Biochemist: A glutamate on a short helix stands out beside the tryptophan-rich face of our target, the ligand-binding protein SH3 from Enterobacterales. The binder is an antibody Fv.

Target: MAWCKAVLSPASVTHDYTSAYPDPIAVSKGERVLISHCDLQWRGWVWVTLASGKSGWAPQQLFSALSSHEGLCREDYCAHELTVRTGETLTILNALNGWYYAQKADGERGWLPQECATLL

Starting Fv: VH: QVQLVQSGAEVKKPGASVKVSCRASGYTFIFYGISWVRQAPGQGLEWMGWIRTSRGNTDYSQKLQGRVTMTTDTSTNTVYMELRTLQSDDTAVYYCARTPGLSPESFYSNYKGVWGQGTTVTVSS VL: DVVMTQSPLSLPVTLGQPASISCRSSQSVGYSNGPIFLNWFQQGPGQSPRRLIYKASDRDSGVPDRFSGSGSGTDFTLKISRVEAEDVGVYYCMQMFKLPRTFGGGTKVEIK

A model of the two together, with the target as the first chain:
Amino acid sequence: MAWCKAVLSPASVTHDYTSAYPDPIAVSKGERVLISHCDLQWRGWVWVTLASGKSGWAPQQLFSALSSHEGLCREDYCAHELTVRTGETLTILNALNGWYYAQKADGERGWLPQECATLL
Amino acid sequence: QVQLVQSGAEVKKPGASVKVSCRASGYTFIFYGISWVRQAPGQGLEWMGWIRTSRGNTDYSQKLQGRVTMTTDTSTNTVYMELRTLQSDDTAVYYCARTPGLSPESFYSNYKGVWGQGTTVTVSS
Amino acid sequence: DVVMTQSPLSLPVTLGQPASISCRSSQSVGYSNGPIFLNWFQQGPGQSPRRLIYKASDRDSGVPDRFSGSGSGTDFTLKISRVEAEDVGVYYCMQMFKLPRTFGGGTKVEIK
Repeated sequence: MAWCKAVLSPASVTHDYTSAYPDPIAVSKGERVLISHCDLQWRGWVWVTLASGKSGWAPQQLFSALSSHEGLCREDYCAHELTVRTGETLTILNALNGWYYAQKADGERGWLPQECATLL
Repeated sequence: QVQLVQSGAEVKKPGASVKVSCRASGYTFIFYGISWVRQAPGQGLEWMGWIRTSRGNTDYSQKLQGRVTMTTDTSTNTVYMELRTLQSDDTAVYYCARTPGLSPESFYSNYKGVWGQGTTVTVSS
Repeated sequence: DVVMTQSPLSLPVTLGQPASISCRSSQSVGYSNGPIFLNWFQQGPGQSPRRLIYKASDRDSGVPDRFSGSGSGTDFTLKISRVEAEDVGVYYCMQMFKLPRTFGGGTKVEIK
């Protein structure tokens, strides 16, 4: 999307990965969110809270600051993670903060750790 | 049967270095980080630092910055902690511990918090 | 650094009675409506630490339900509903919200 360039590269899954997100957040472009910055070892991810009260992790790059605790979402985002198996072929659409945003053969899109796949 | 097995006890002189190994088994090594924690005799626990096993990036306590190096070998599922310029107050039991490595969300997933058996390092003149 | 203060430092307890350990942080170690980055560890005599509680209140795999954690913001509590002989040892709280990660000073639980 506009905050990252499209990368249409094939990749092969090198490790099984199971989604850690049973109920991923989704944030719409133009939505205002509460942002909690963290000093965690996973740099580039921020904890966001939606007006509904639902919360989750999102890339910091998605938000323009409105204040020290509030941001404006710049692009549509869903925290959905793929569940993948070793040997599966994916199309990498984007790479951000140590993760790939990818598409499976069946058209499902989502995030997976870069550790789990090798670009072809 | 998640396991962390550490190398054996070490006796060192002031000014020397020590390198302690921590070998992981029973889980996907690159999905978790390894933290190092030490405990001086009769004292509490002190966090030394952390390494992301998949990428080798580290965070060290400010107190030890410049004296400590953590490395990883993904072919043997092993993390190393090297502490240089040893002094007598570095005498401690050194532990490795499995911690979240891929994302903050894995911190919320139920993962088993596993520690190595500890490695006694004695620094004496 | 985030300072973690435990009380009491020593806690003699009669077998079968409850025990309560307090941990206070010098600043918040979590989000107001989100994750709390606080762990509790148990270290038996001569043993490695063992994680009991993560996220302030979630029991680690294999931890008996007599252990419970609670709290938010800067004030946290570990409770043992009925102390057993195997519960002797030193208990530590630890925050993982800020670098460096820091432990409390420990609470020694012993049977009187």

Structural biologist: That is Glu115. Every structure and binding outcome here is computed, and none comes from a measurement. Numbering runs sequentially along each chain. Antibody residues carry VH or VL, and unprefixed residues belong to the target. Initially, CDR-H2 meets Glu115, CDR-H3 lies against Trp42, Trp57 and Trp99, and CDR-L1 covers Trp47. Each variant is built on the current lead and compared with it.

Biochemist: Is the VH p.Trp50His/p.Gly101Met variant worth pursuing for binding?

Structural biologist: No, it is predicted to bind worse. In CDR-H2, VH His50 keeps the tryptophan's contact with Gln41. In CDR-H3, VH Met101 also leans on Gln41, but loses the glycine's backbone hydrogen bond to Trp42. VH Ser103 picks up such a bond, so the loop may be rearranging. Either mutation could be responsible.

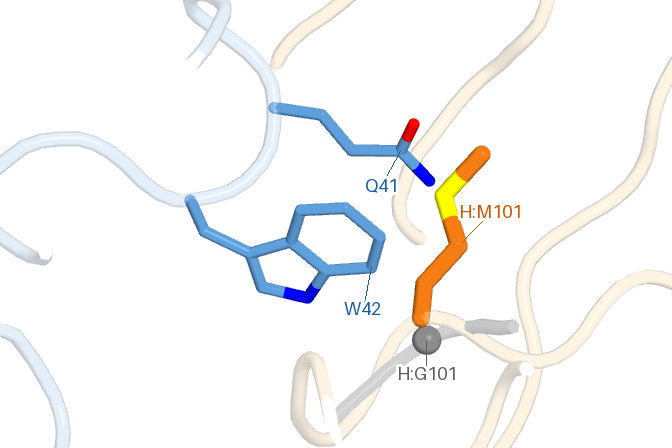
VH p.Gly101Met near Gln41 and Trp42, with the old side chain gray, the new one orange and target residues blue. Throughout, dashed lines are the polar contacts of just the one model drawn; the text follows the consensus of the predictions, so the two can differ.

Biochemist: Is binding enhanced by VH p.Ser54Gly, in CDR-H2?

Structural biologist: Yes, enhanced in the prediction, and this becomes the current lead. The serine hydrogen-bonds to Glu115, whereas glycine hardly reaches it. VH Arg55 gives up its Glu115 salt bridge and settles against Gly98 and Glu115. Perhaps the extra room or backbone freedom is worth more than those polar bonds.

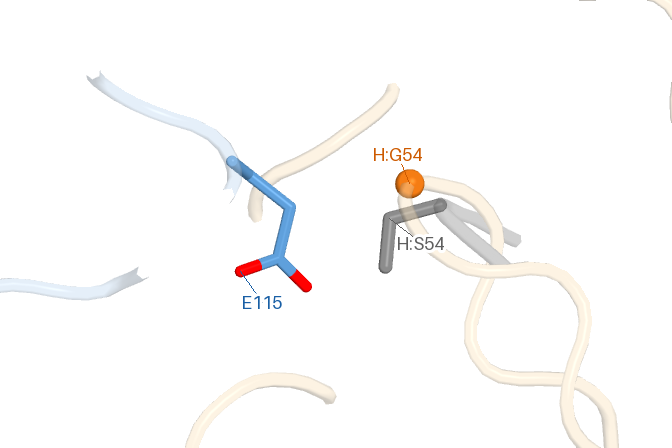
VH p.Ser54Gly beside Glu115.

Biochemist: Would VH p.Gly54Thr with VL p.Leu99Arg bind weaker or stronger?

Structural biologist: Much weaker, the prediction says. VH Thr54 restores the hydrogen bond to Glu115, while VH Arg55 loses its new packing. In CDR-L3, VL Arg99 rests on Asp39 without forming a salt bridge, replacing the leucine's contact with Gln41. VH Asp59 also loses its salt bridge to Arg43.

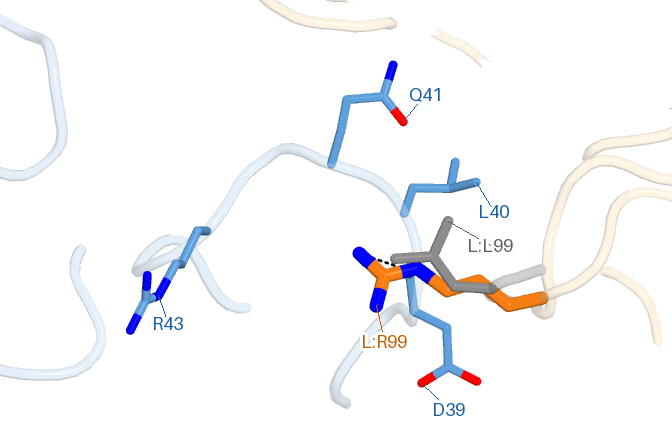
VL p.Leu99Arg with Asp39, Leu40, Gln41 and Arg43.

Biochemist: Is VH p.Phe31Gln/p.Leu102Met/p.Pro104Ile worth pursuing?

Structural biologist: No, modelled binding is worse. In CDR-H1, glutamine abandons the phenylalanine's packing on His15 and Cys116. VH Met102 extends from Pro113 to Tyr17, Glu115 and Cys116, but lacks the leucine's backbone bond to Trp99. VH Ile104 adds Trp45 to the proline's partners, Trp42 and Trp57. Wider contact may not repay those losses or the loss of proline's rigidity.

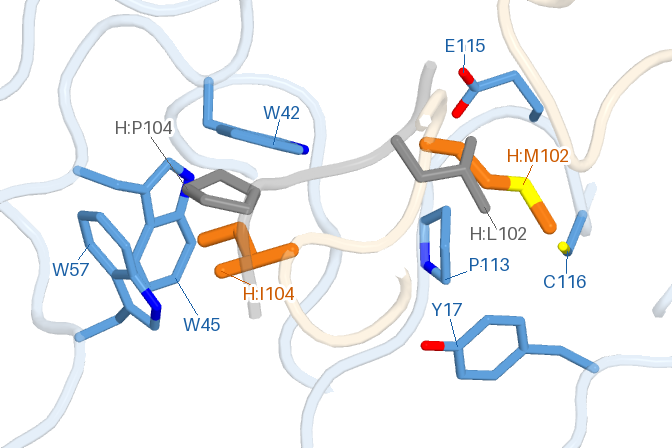
VH p.Leu102Met/p.Pro104Ile among Tyr17, Trp42, Trp45, Trp57 and Pro113.

Biochemist: Does VH p.Ser103Val, in CDR-H3, enhance binding?

Structural biologist: No, predicted binding is diminished. Both side chains lie on Trp99, but the neighbors change. The backbone bond from VH Leu102 switches from Trp99 to Trp42, and VH Glu105 leaves Tyr21 and Trp57. I suspect the branched valine displaces the loop, and new VL hydrogen bonds to Ser55 and Asp39 don't compensate.

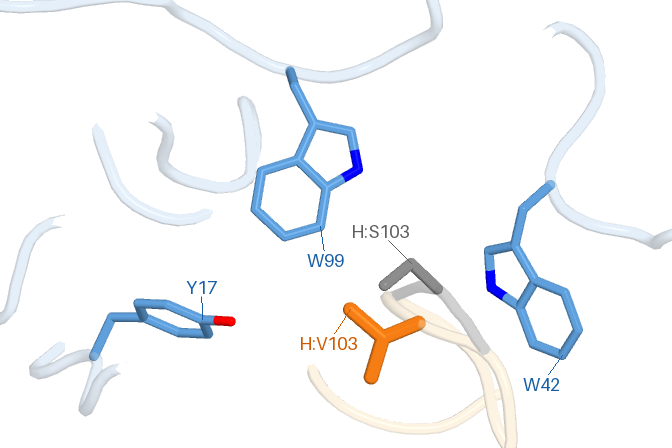
VH p.Ser103Val with Tyr17, Trp42 and Trp99.

Biochemist: Weaker or stronger with VH p.Gly54Tyr/p.Glu105Ser?

Structural biologist: Far weaker, by the calculation. The complex has no reliable modelled arrangement, so I can't describe new contacts. Tyrosine might crowd Glu115, and serine might be too short to replace the glutamate against Tyr21 and Trp57.

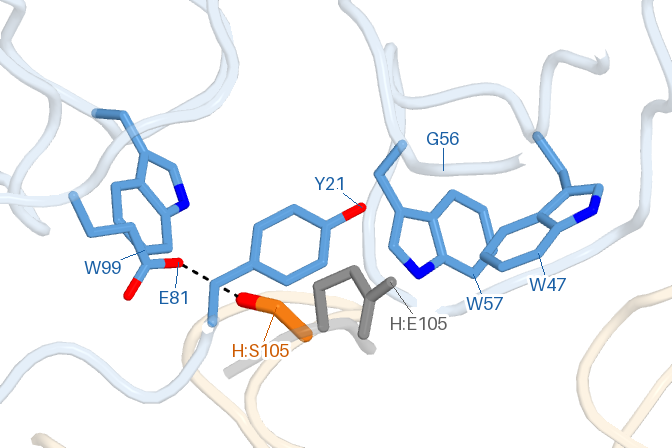
VH p.Glu105Ser with Tyr21, Trp57, Glu81 and Trp99.

Biochemist: Is VH p.Ser106Phe, further along CDR-H3, worth pursuing?

Structural biologist: No, it is expected to bind worse. The serine has no lasting partner, while phenylalanine reaches Ala20, and VH Leu102 gains a backbone bond to Trp42. Those gains don't explain the decline, though alanine offers little surface for burying a ring.

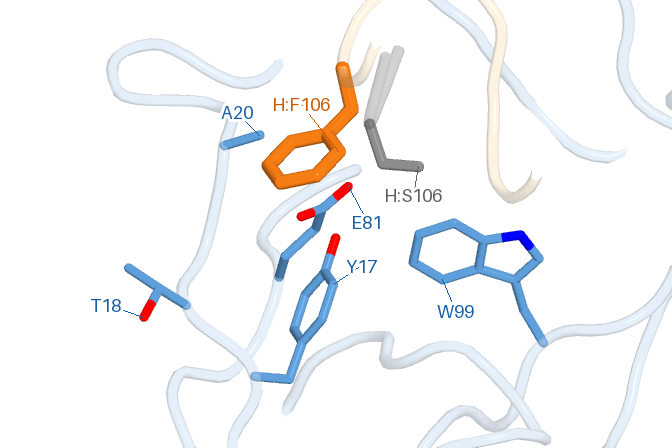
VH p.Ser106Phe near Tyr17, Thr18 and Ala20.

Biochemist: Is binding enhanced by VH p.Phe31Leu/p.Glu105Arg with VL p.Ser32Tyr?

Structural biologist: Yes, the model has it enhanced, and all three mutations enter the current lead. VH Arg105 keeps Tyr21 and Trp57, adds Trp45 and forms a salt bridge with Glu81. Arginine suits aromatic rings bordered by an acid, which could repel glutamate. VH Leu31 moves from His15 and Cys116 to Tyr17, and VH Thr28 takes up His15. In CDR-L1, VL Tyr32 bonds through its backbone to Trp47, which the serine only grazes. No mutation can claim the gain alone.

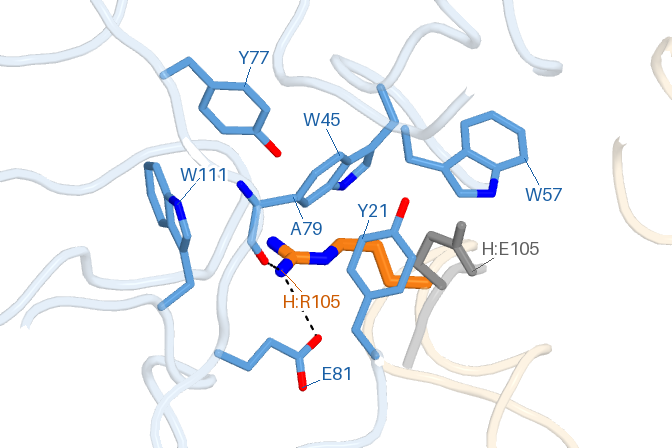
VH p.Glu105Arg with Tyr21, Trp45, Trp57 and Glu81.

Biochemist: Would VH p.Leu31Asn bind weaker than that lead, or stronger?

Structural biologist: Weaker, most likely, going by the model. Asparagine gives up the leucine's packing on Tyr17 and merely brushes Asp16 and Cys116. VH Thr28 loses His15, and VL Tyr32 loses its Trp47 bond. A hydrophobic side chain seems to seat this edge better than an amide.

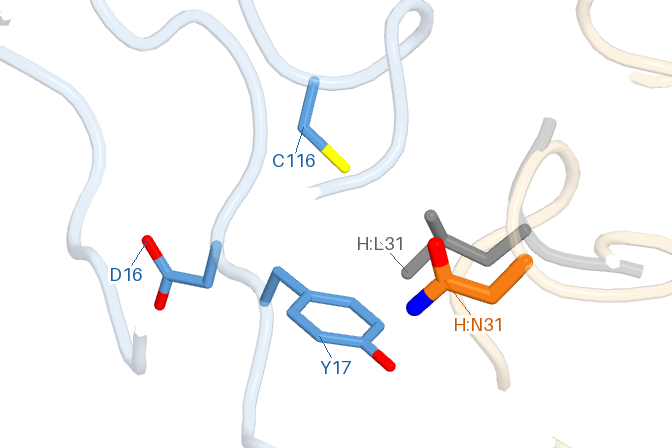
VH p.Leu31Asn with Asp16, Tyr17 and Cys116.

Biochemist: Is VH p.Ser109Leu, in CDR-H3, worth pursuing?

Structural biologist: Not for binding, which is predicted to be about unchanged, so the serine stays. Leucine turns a glancing contact with Ala20 into packing, but that small patch apparently offers little reward.

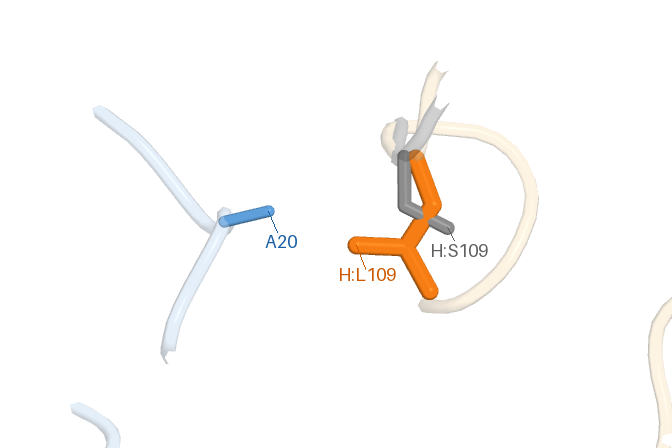
VH p.Ser109Leu beside Ala20.

Biochemist: Does its neighbor, VH p.Tyr108Gly, enhance binding?

Structural biologist: No, computed binding is essentially unaltered, and the tyrosine stays. Its packing on Tyr21 disappears, with glycine contacting nothing consistently. Meanwhile VL Lys98 replaces VL Arg101 in a salt bridge to Asp39, and VL Phe37 gains Leu40. The ring may be dispensable, or those shifts may offset its loss.

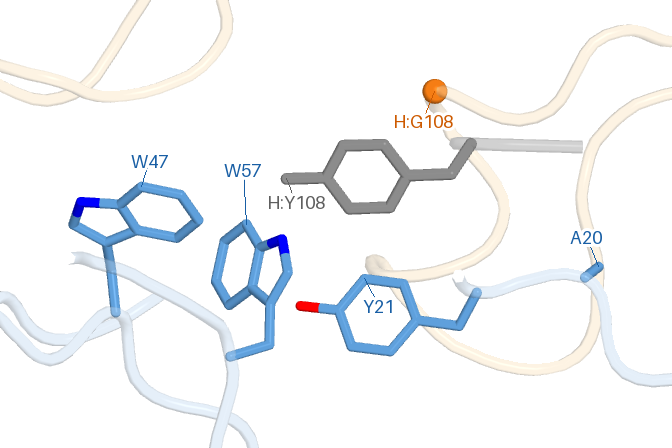
VH p.Tyr108Gly with Ala20, Tyr21, Trp47 and Trp57.

Biochemist: Would VH p.Arg55His with VL p.Gly34Ile be weaker or stronger?

Structural biologist: Weaker, on the predicted structures. VH His55 preserves the Gln114 hydrogen bond and Glu115 contact, but loses Gly98 and most of the positive charge. VL Ile34 presses on Trp47, which glycine scarcely meets, while VL Tyr31 comes off Trp47 and Trp57. The added bulk may displace a useful aromatic contact, although either mutation could matter.

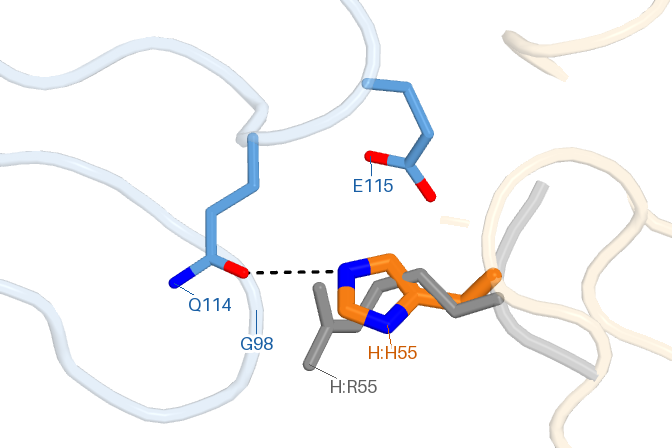
VH p.Arg55His with Gly98, Gln114 and Glu115.

Biochemist: Is VH p.Ile30Val with VL p.Leu99Ser worth pursuing?

Structural biologist: Yes, it is predicted to bind better and becomes the current lead. VH Val30 keeps the isoleucine's contacts with His15 and Glu115. VL Ser99 trades packing on Leu40 and Gln41 for a backbone bond to Asp39. VH Trp50 gains Trp42 as VH Phe107 leaves it, and VH Arg52 bonds to the Asn97 backbone. Together, the smaller side chains may let the Fv settle more comfortably.

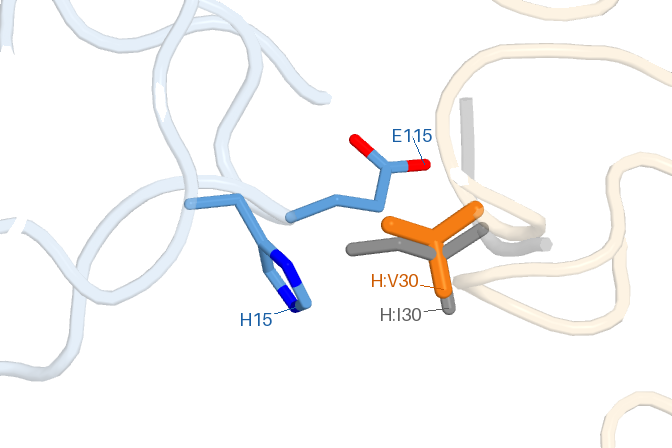
VH p.Ile30Val with His15 and Glu115.

Biochemist: Is binding enhanced by VH p.Gly54Asn?

Structural biologist: No, it is sharply diminished in the model. Unlike glycine, asparagine packs against Glu115 and hydrogen-bonds to it. Yet VH Val30 loses His15, VH Leu31 shifts from Tyr17 to Cys116, and VH Trp50 loses Trp42. With serine, threonine and tyrosine also appearing in poorer designs, I infer that a side chain here disturbs the surrounding fit, even when it bonds to Glu115.

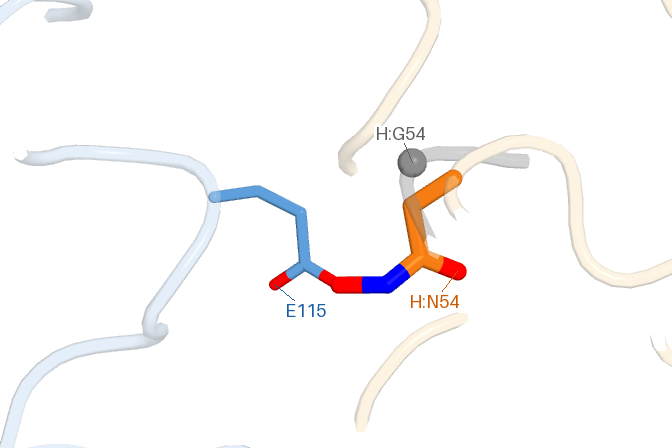
VH p.Gly54Asn beside Glu115.

Biochemist: Would VH p.Phe107Ala with VL p.Phe37Val bind weaker or stronger?

Structural biologist: Stronger, most likely, and on that prediction it becomes the current lead. VH Phe107 has no stable target contact, and alanine just skims Trp42. VL Val37 relinquishes the phenylalanine's contact with Trp57. Elsewhere, VL Tyr31 gains His37 and VL Tyr32 gains Leu34 and Thr49, although VH Leu31 loses Tyr17 and VH Arg105 loses a bond to the Ala79 backbone. Removing the rings may let CDR-L1 lie better along the target's strands.

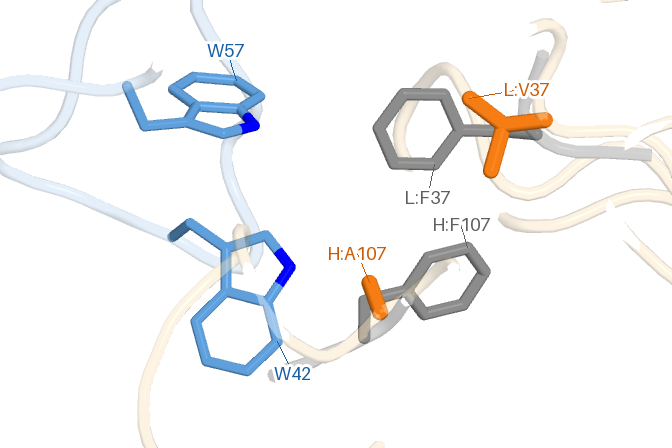
VH p.Phe107Ala and VL p.Phe37Val with Trp42 and Trp57.

Biochemist: Is VH p.Leu102Arg with VL p.Tyr32Phe worth pursuing?

Structural biologist: No, predicted binding is much worse. VH Arg102 retains the Trp99 and Pro113 contacts and adds Tyr17, but puts a charge in largely hydrophobic surroundings without a salt bridge. VL Phe32 keeps the backbone bonds to Trp47 and Ser55 and the Thr49 contact, but loses Leu34. VH Arg52 also releases Asn97. Burying the charge is a plausible cost, though this pair can't establish it.

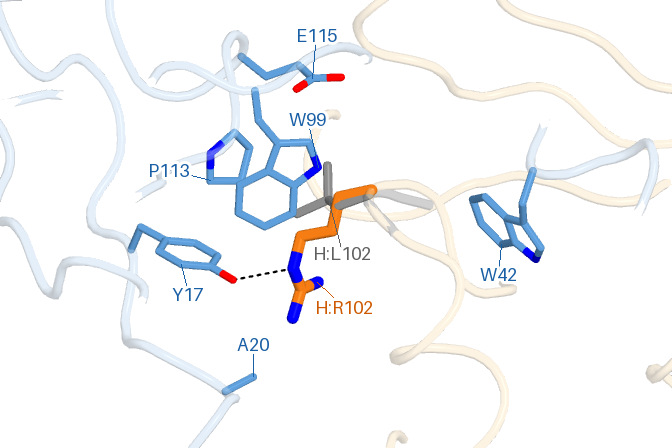
VH p.Leu102Arg with Tyr17, Trp99, Pro113 and Glu115.

Biochemist: Is binding enhanced by VH p.Thr58Glu/p.Gly101Gln with VL p.Asn33Tyr?

Structural biologist: No, the prediction has it greatly diminished. VH position 58, in CDR-H2, has no persistent contact either way. VH Gln101 reaches Tyr17, where glycine lightly meets Trp42. VL Tyr33 sacrifices the asparagine's bond to the Gly53 backbone for a faint touch on Thr49. CDR-H2 loses contacts with Gln41, Trp42 and Asn97, suggesting a wider disturbance that I can't assign to one mutation.

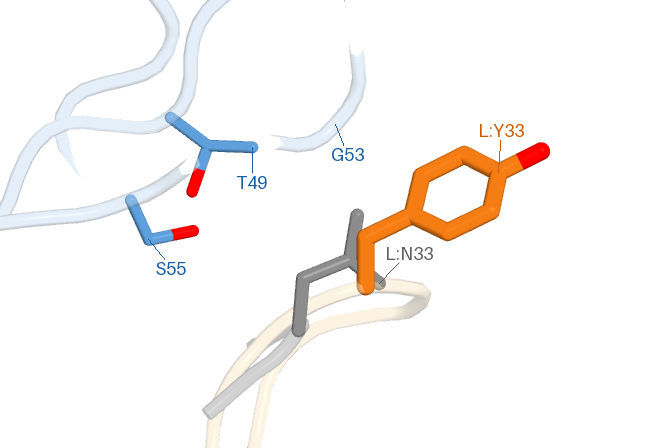
VL p.Asn33Tyr with Thr49, Gly53 and Ser55.

Biochemist: Which design comes out best overall?

Structural biologist: The one carrying VH p.Ile30Val/p.Phe31Leu/p.Ser54Gly/p.Glu105Arg/p.Phe107Ala and VL p.Ser32Tyr/p.Phe37Val/p.Leu99Ser. It is predicted to bind far better than the starting Fv, with a confidently modelled interface.

Final Fv: VH: QVQLVQSGAEVKKPGASVKVSCRASGYTFVLYGISWVRQAPGQGLEWMGWIRTGRGNTDYSQKLQGRVTMTTDTSTNTVYMELRTLQSDDTAVYYCARTPGLSPRSAYSNYKGVWGQGTTVTVSS VL: DVVMTQSPLSLPVTLGQPASISCRSSQSVGYYNGPIVLNWFQQGPGQSPRRLIYKASDRDSGVPDRFSGSGSGTDFTLKISRVEAEDVGVYYCMQMFKSPRTFGGGTKVEIK

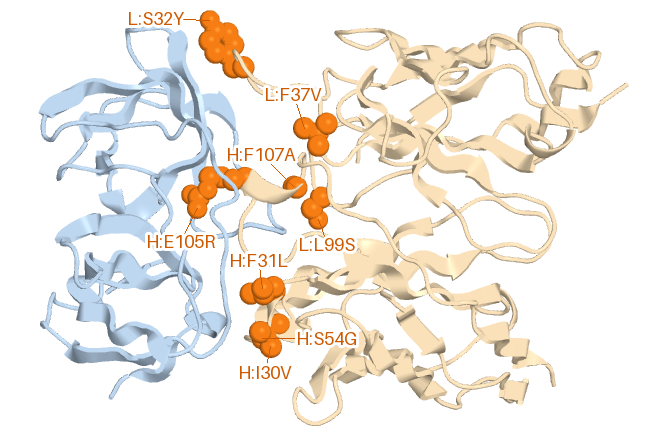
The whole final complex, with the target pale blue, the binder pale orange and side chains that differ from the start as orange spheres.

Biochemist: So what does this target want from a binder?

Structural biologist: The predictions favor a closely fitted CDR-H3 on the tryptophans: hydrophobic VH Leu102 against Trp99 and Pro113, small VH Ser103 against Trp45 and Trp99, and compact VH Pro104 against Trp42, Trp45 and Trp57. VH Arg105 supplies a long, positive side chain between the aromatic rings and Glu81. Around Glu115, they favor VH Arg52 for the salt bridge, VH Arg55 reaching Gln114 and glycine at VH 54, with modest hydrophobic residues at VH 30 and 31.

Along the strands, the favored design uses VL Tyr31 and VL Tyr32 for packing and VL Asn33 for a hydrogen bond, while VL Arg101 pairs with Asp39. It has smaller side chains at VH 107, VL 37 and VL 99. Those choices arrive in combinations, so their individual value is uncertain.

The predictions argue most directly against a side chain at VH 54, valine at VH 103, asparagine at VH 31 and phenylalanine at VH 106. More tentatively, they discourage bulk at VH 101 and charge at VH 102. Extra packing on Ala20 brings no predicted benefit, and a new hydrogen bond is a poor trade if neighboring residues lose their fit.